Biochemist: The target is restriction endonuclease subunit R from Crocinitomicaceae, possibly just one domain of it: MEPLNLPNANLRLKKKNRRLYVWCIVRKKELICTPEEWVRQHFIHYLVNYRKIPIGLISSEFSLNYNGILKRADIVVFKKNTEPILIVECKAPNINLNQKTIFQIAQYNFKLNAKYLCLTNGLDHFYCEINTENGNINNIDEIPLDLVD

The starting minibinder is: SEVEKLKERYENGEISEDEVEEVKEAAKMAIEEVLREEPGNEEMKELLRELEGAKTPEEFIKFLEEFEKNLKSENLRRTYAWVESYIKYLLQ

The two are predicted to dock like this:
Amino acid sequence: MEPLNLPNANLRLKKKNRRLYVWCIVRKKELICTPEEWVRQHFIHYLVNYRKIPIGLISSEFSLNYNGILKRADIVVFKKNTEPILIVECKAPNINLNQKTIFQIAQYNFKLNAKYLCLTNGLDHFYCEINTENGNINNIDEIPLDLVD
Amino acid sequence: SEVEKLKERYENGEISEDEVEEVKEAAKMAIEEVLREEPGNEEMKELLRELEGAKTPEEFIKFLEEFEKNLKSENLRRTYAWVESYIKYLLQ
């Protein structure tokens, strides 16, 4: 399967009805292994195995209500106090990303009170910090090591 | 190339029609990812039409041979890379 710019994840893969499925350790179910799902699962394993974030603080395909519109976030990381701290938006590896895209996504998500946003296609990763009071967006190179503390 | 290897293994009976259909489904999913993001992308719409017009494993393998020869855009190159990696996984 396509190598990503993420740590190797020993994903549990299964073939069924001419399709590839991947086990999601967060949702505890098998999902169709689309190109985007390949990225999402690698990123979940990166958070758990390399960032040492407890699985219980990670949600996948999380539903959010923003101004009466139901929006689904690909990955949300929560602090131990249950506040969201990081939103990750995953795209397929064959989707080109640029810096403008992360700003557009951040503008939609600043009301969700997550301080950090990541946009990734598994090959390129963009991070930003969002001021939840005024919506100001600053690029950062990496999310902090003590994210959930 | 991984397309050449797939063709040889299919012709030798080492790869089934169902396994060729897995590669076709993987290619379709990757093209559809681009079209979800860029619904007006005429290049990718044409690629999808060509893929869907390949009704037999032999026709699909010919589609792959033409696809690997004509990687003139970043969307085509990145989409082909996904398909190539799936073929490599299948042939292990």

Structural biologist: All the structures here are modeled, so every effect on binding is a prediction rather than a measurement.

Biochemist: The first step is E68R. What does the binder's Glu68 touch?

Structural biologist: It sits in helix 4, with no lasting hold on the target. The mutation is expected to hurt. Arginine makes no steady contact either, and binder Arg78 stops leaning on target Asn96, but the contacts offer no clear cause.

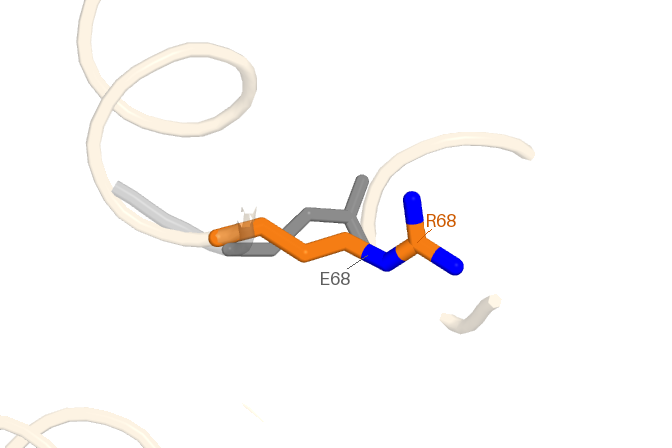
E68R, with no target residue near enough to draw; close-ups show old side chains in gray, new ones in orange and target residues in blue. Only one of the repeated predictions is pictured each time, with dashes for its possible hydrogen bonds; a bond that most other predictions lack is treated as absent in the text.

Biochemist: What about Y89L, in helix 5?

Structural biologist: Tyr89 rests against the target's Met1, Leu13 and Leu20. This variant ranks far lower. Leucine keeps Met1 and Leu20 but misses Leu13, and contacts shift elsewhere. The hydrophobic patch probably needs the ring's reach.

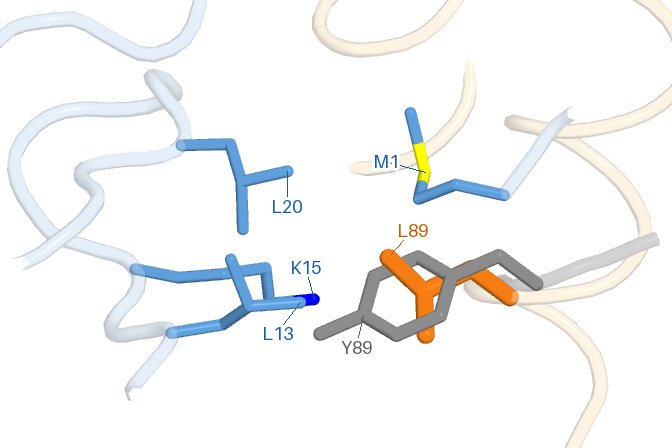
Y89L with target Met1, Leu13, Lys15 and Leu20.

Biochemist: And E33R, in helix 2?

Structural biologist: Glu33 lies against target Pro35 and Ala92 and hydrogen-bonds to the backbone of Glu36, despite their like charges. Arginine is predicted to be severely damaging. The model cannot place this binder reliably, so there are no new contacts to interpret.

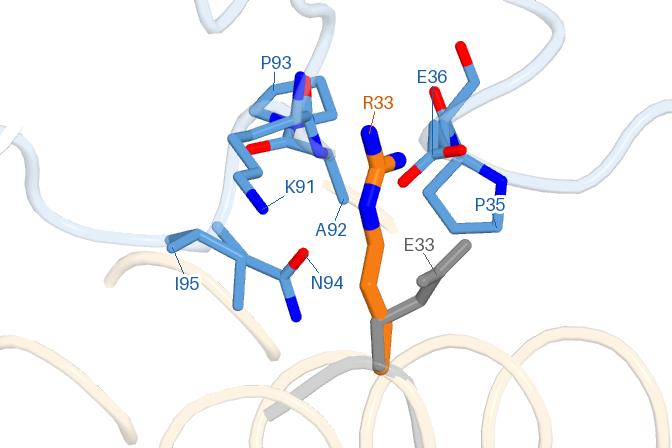
E33R overlaid on the earlier pose, near target Pro35, Glu36 and Ala92.

Biochemist: How does E33K fare, replacing that same glutamate?

Structural biologist: It also ranks far lower, again with an uncertain pose. A positive charge looks attractive beside target Glu36, but neither lysine nor arginine can accept a backbone hydrogen bond as a carboxylate can, which may matter more.

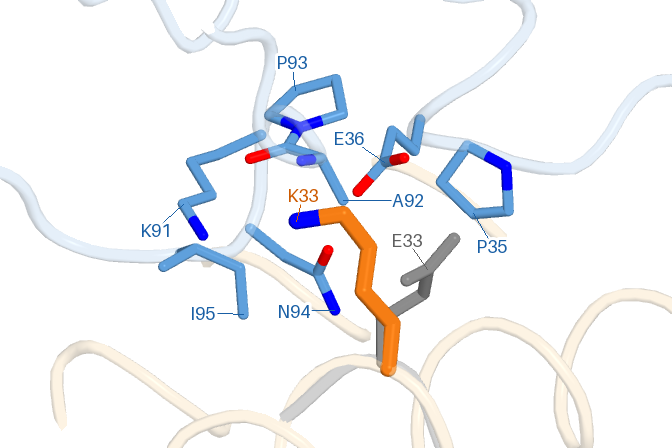
E33K overlaid on the earlier pose, near target Pro35, Glu36 and Ala92.

Biochemist: Next come E19Q and K62E together.

Structural biologist: Neither Glu19 in helix 2 nor Lys62 in helix 4 engages the target steadily. The pair is predicted to be tolerated, without gain. The replacements form no stable contacts either, so the starting design remains the running best.

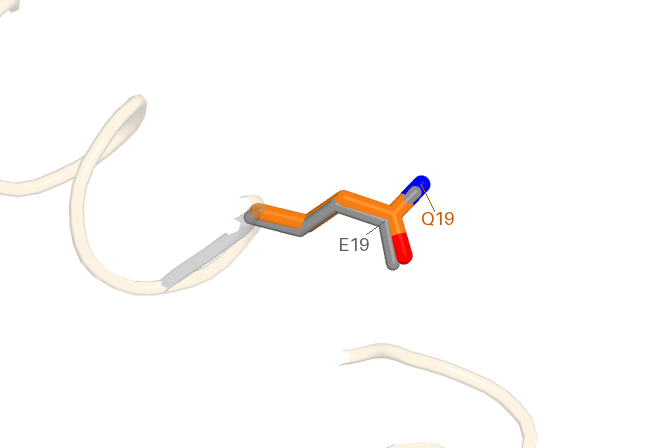
E19Q, with no target residue within drawing distance.

Biochemist: What does Y86F do?

Structural biologist: Tyr86, in helix 5, nestles against target Met1 and Leu20. Removing its hydroxyl is expected to hurt. Phenylalanine keeps both partners, but binder Trp82 trades target Pro93 for Thr34, and binder Arg78 slips off Asn96. Perhaps the hydroxyl helps seat the helix, though it shows no hydrogen bond to the target.

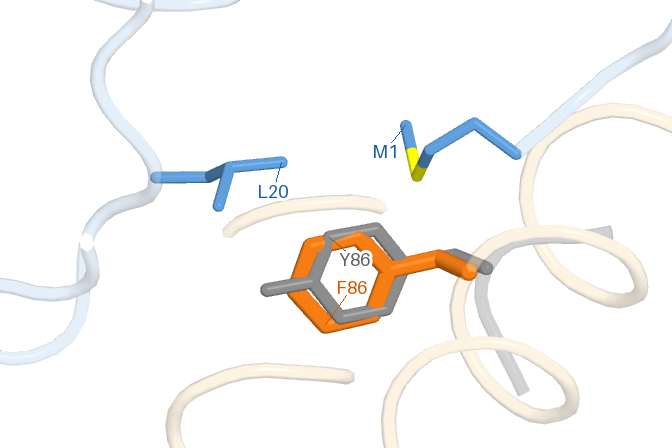
Y86F with target Met1 and Leu20.

Biochemist: Now R36K with E37D, both in helix 2.

Structural biologist: Binder Arg36 forms a salt bridge with target Glu36, while binder Glu37 forms one with Lys91 and lies along Lys91 and Ile95. The pair ranks higher and becomes the running best. Both bridges survive, and Asp37 still touches Ile95, though it no longer lies along Lys91. Smaller side chains may suit this spacing, but neither mutation can be credited alone.

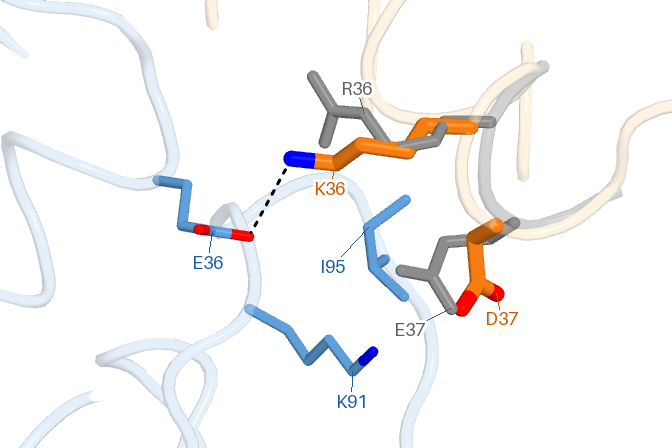
R36K and E37D with target Glu36, Lys91 and Ile95.

Biochemist: On that background, what about K62E alone?

Structural biologist: Lys62 has no regular partner on the target, and the ranking is essentially unchanged. Glutamate finds none either, so charge here seems to matter little. Lysine stays.

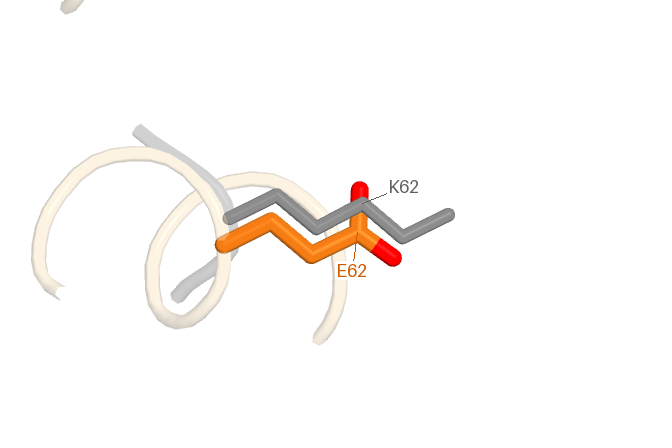
K62E, with no target residue close enough to show.

Biochemist: And A81K, in helix 5?

Structural biologist: Ala81 only grazes target Glu2. Lysine is predicted to be advantageous and joins the running best. It too just brushes Glu2, while binder Ser85 swaps its hydrogen bond to Glu2's backbone for a backbone-to-backbone one with Met1. A positive charge near Glu2 may help settle the target's N-terminus, although no salt bridge appears.

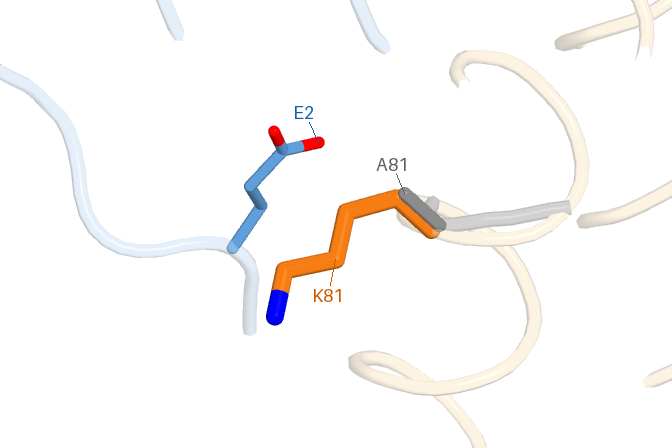
A81K with target Glu2.

Biochemist: What happens with E25L plus W82M?

Structural biologist: Glu25, in helix 2, lies against target Arg19 and pairs with its charge. Trp82, in helix 5, spans target Met1, Glu2, Pro35, Trp38 and Pro93. Together the mutations are expected to hurt badly. Leu25 touches Arg18 instead, and Met82 keeps the prolines and adds Asn94 but loses the rest. Binder Met29 also leaves Arg19 and Ile32. The lost charge, the lost ring or both could be responsible.

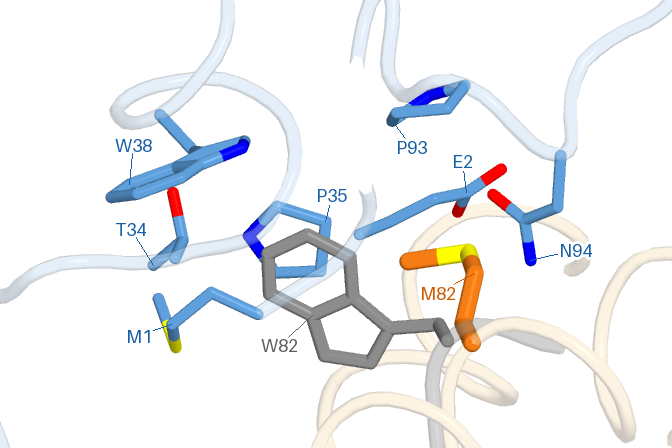
E25L and W82M, shown at position 82 with target Met1, Glu2, Pro35, Trp38 and Pro93.

Biochemist: How about A30I, in helix 2?

Structural biologist: Ala30 hydrogen-bonds through its backbone to target Asn94. Isoleucine ranks far lower. It meets Pro35, but the Asn94 bond disappears, as does binder Glu25's salt bridge to Arg19. The branched side chain probably pushes the helix out of position.

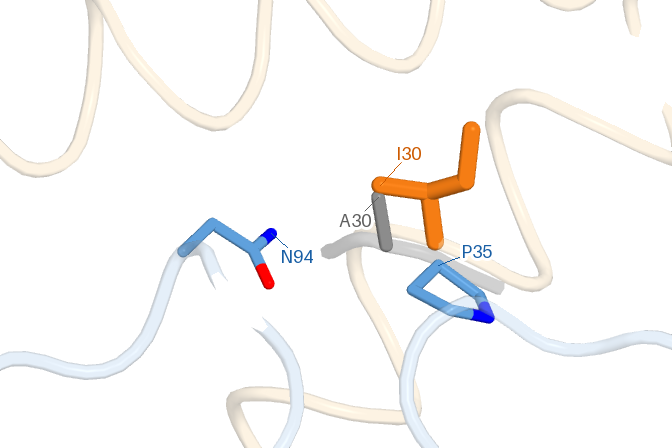
A30I with target Pro35 and Asn94.

Biochemist: And W82H by itself?

Structural biologist: That replaces the tryptophan bridging the target's N-terminus, Pro35, Trp38 and Pro93, and is predicted to be damaging. Histidine hydrogen-bonds to Glu2 and keeps Pro35 but gives up the others. Like methionine, it seems too small to cover this surface.

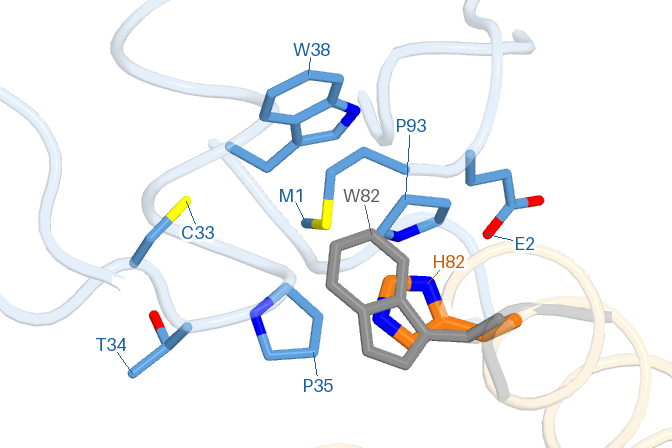
W82H with target Met1, Glu2, Pro35, Trp38 and Pro93.

Biochemist: What of D18E, in helix 2?

Structural biologist: Binder Asp18 makes a salt bridge with target Arg18. The variant ranks about level with the running best and is not kept. Glutamate hardly meets Arg18, suggesting that this bridge contributes little.

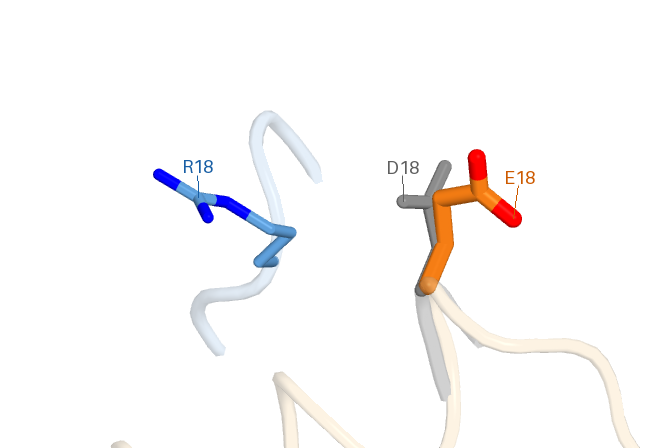
D18E with target Arg18.

Biochemist: Then S85M, in helix 5?

Structural biologist: Ser85 sits against target Met1 and Glu2, with that backbone bond to Met1. Methionine is expected to hurt considerably. It touches both residues, but the bond is gone, along with binder Arg78's bond to the Pro93 backbone. Its bulk likely keeps the chains from approaching closely.

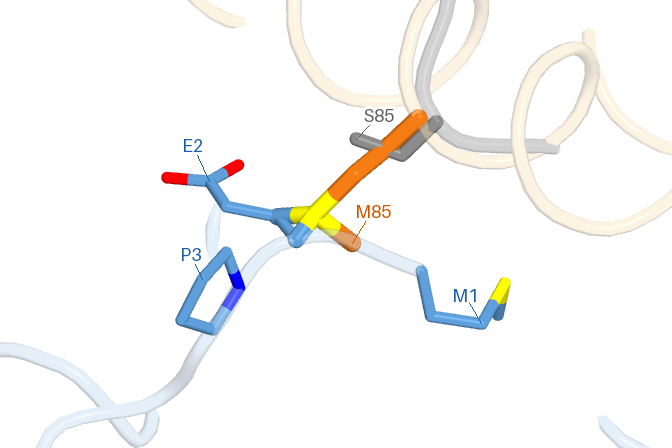
S85M with target Met1, Glu2 and Pro3.

Biochemist: What about E22I with Y86L?

Structural biologist: Glu22, in helix 2, contacts target Lys15 and Arg18, forming a salt bridge with Lys15; Tyr86 covers Met1 and Leu20. The combination ranks lower. Ile22 keeps both neighbors and adds Arg19 but cannot pair charges, and Leu86 loses Leu20. Binder Glu19 picks up Lys15, while binder Glu25 and Lys36 lose their bridges. Either mutation could contribute.

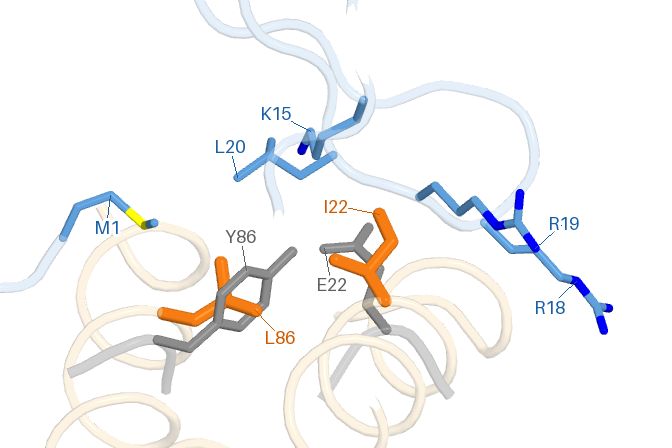
E22I and Y86L with target Met1, Lys15, Arg18, Arg19 and Leu20.

Biochemist: How does E25R do?

Structural biologist: It replaces the acid paired with target Arg19, and is predicted to be damaging. Arg25 hydrogen-bonds to Arg18's backbone but puts a positive charge beside Arg19, and binder Met29 loses Arg19 and Ile32. Repulsion plausibly outweighs new contacts elsewhere with target Asn96 and Asp124.

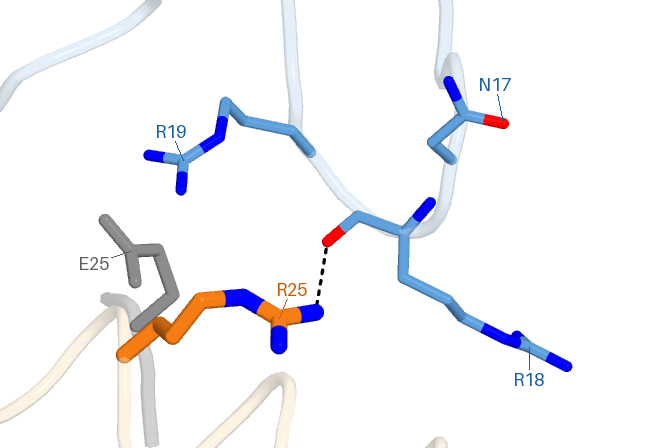
E25R with target Asn17, Arg18 and Arg19.

Biochemist: And E25D, at the same position facing target Arg19?

Structural biologist: Aspartate is predicted to be tolerated, with no advantage, so glutamate stays. The salt bridge persists, although neither Asp25 nor binder Met29 lies snugly against Arg19. Charge appears more important here than length.

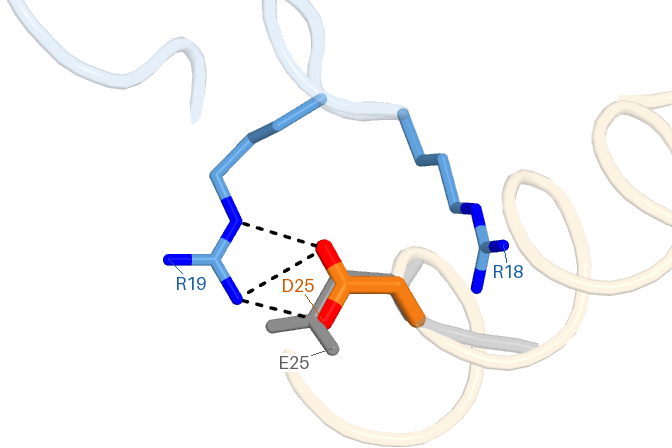
E25D with target Arg18 and Arg19.

Biochemist: Which design comes out best overall?

Structural biologist: The one carrying R36K, E37D and A81K, which ranks far higher than the start and has a confidently predicted interface: SEVEKLKERYENGEISEDEVEEVKEAAKMAIEEVLKDEPGNEEMKELLRELEGAKTPEEFIKFLEEFEKNLKSENLRRTYKWVESYIKYLLQ

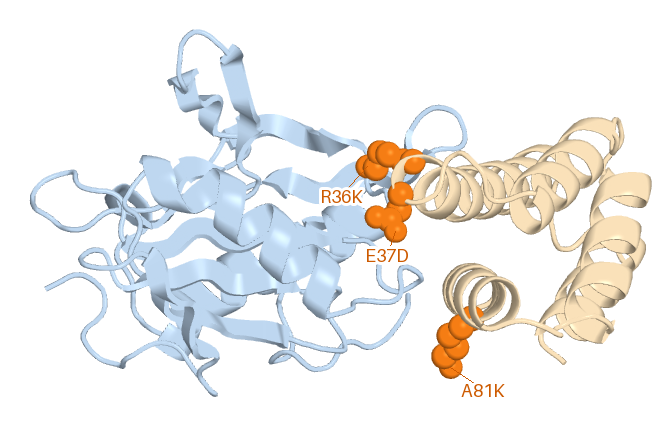
The final complex, with the target pale blue, the binder pale orange and the changed side chains as orange spheres.

Biochemist: So what does this target want from a binder?

Structural biologist: The predictions favor an interface carried by helices 2 and 5. On helix 5, they favor large aromatics: Trp82 across the target's Met1, Pro35, Trp38 and Pro93, with Tyr86 and Tyr89 over the hydrophobic patch around Met1 and Leu20. They also favor lysine at 81, near target Glu2, and small residues at 30 and 85, where the binder's backbone bonds to the target.

On helix 2, they favor an acid at 25 facing target Arg19, glutamate at 33 for the Glu36 backbone, and the Lys36 and Asp37 pair opposite target Glu36 and Lys91. Binder Glu22 complements target Lys15, though its contribution is not isolated. The changes they disfavor are positive charges at 25, 33 or 68, extra bulk at 30 or 85, and trimming the aromatics, even by Tyr86's hydroxyl.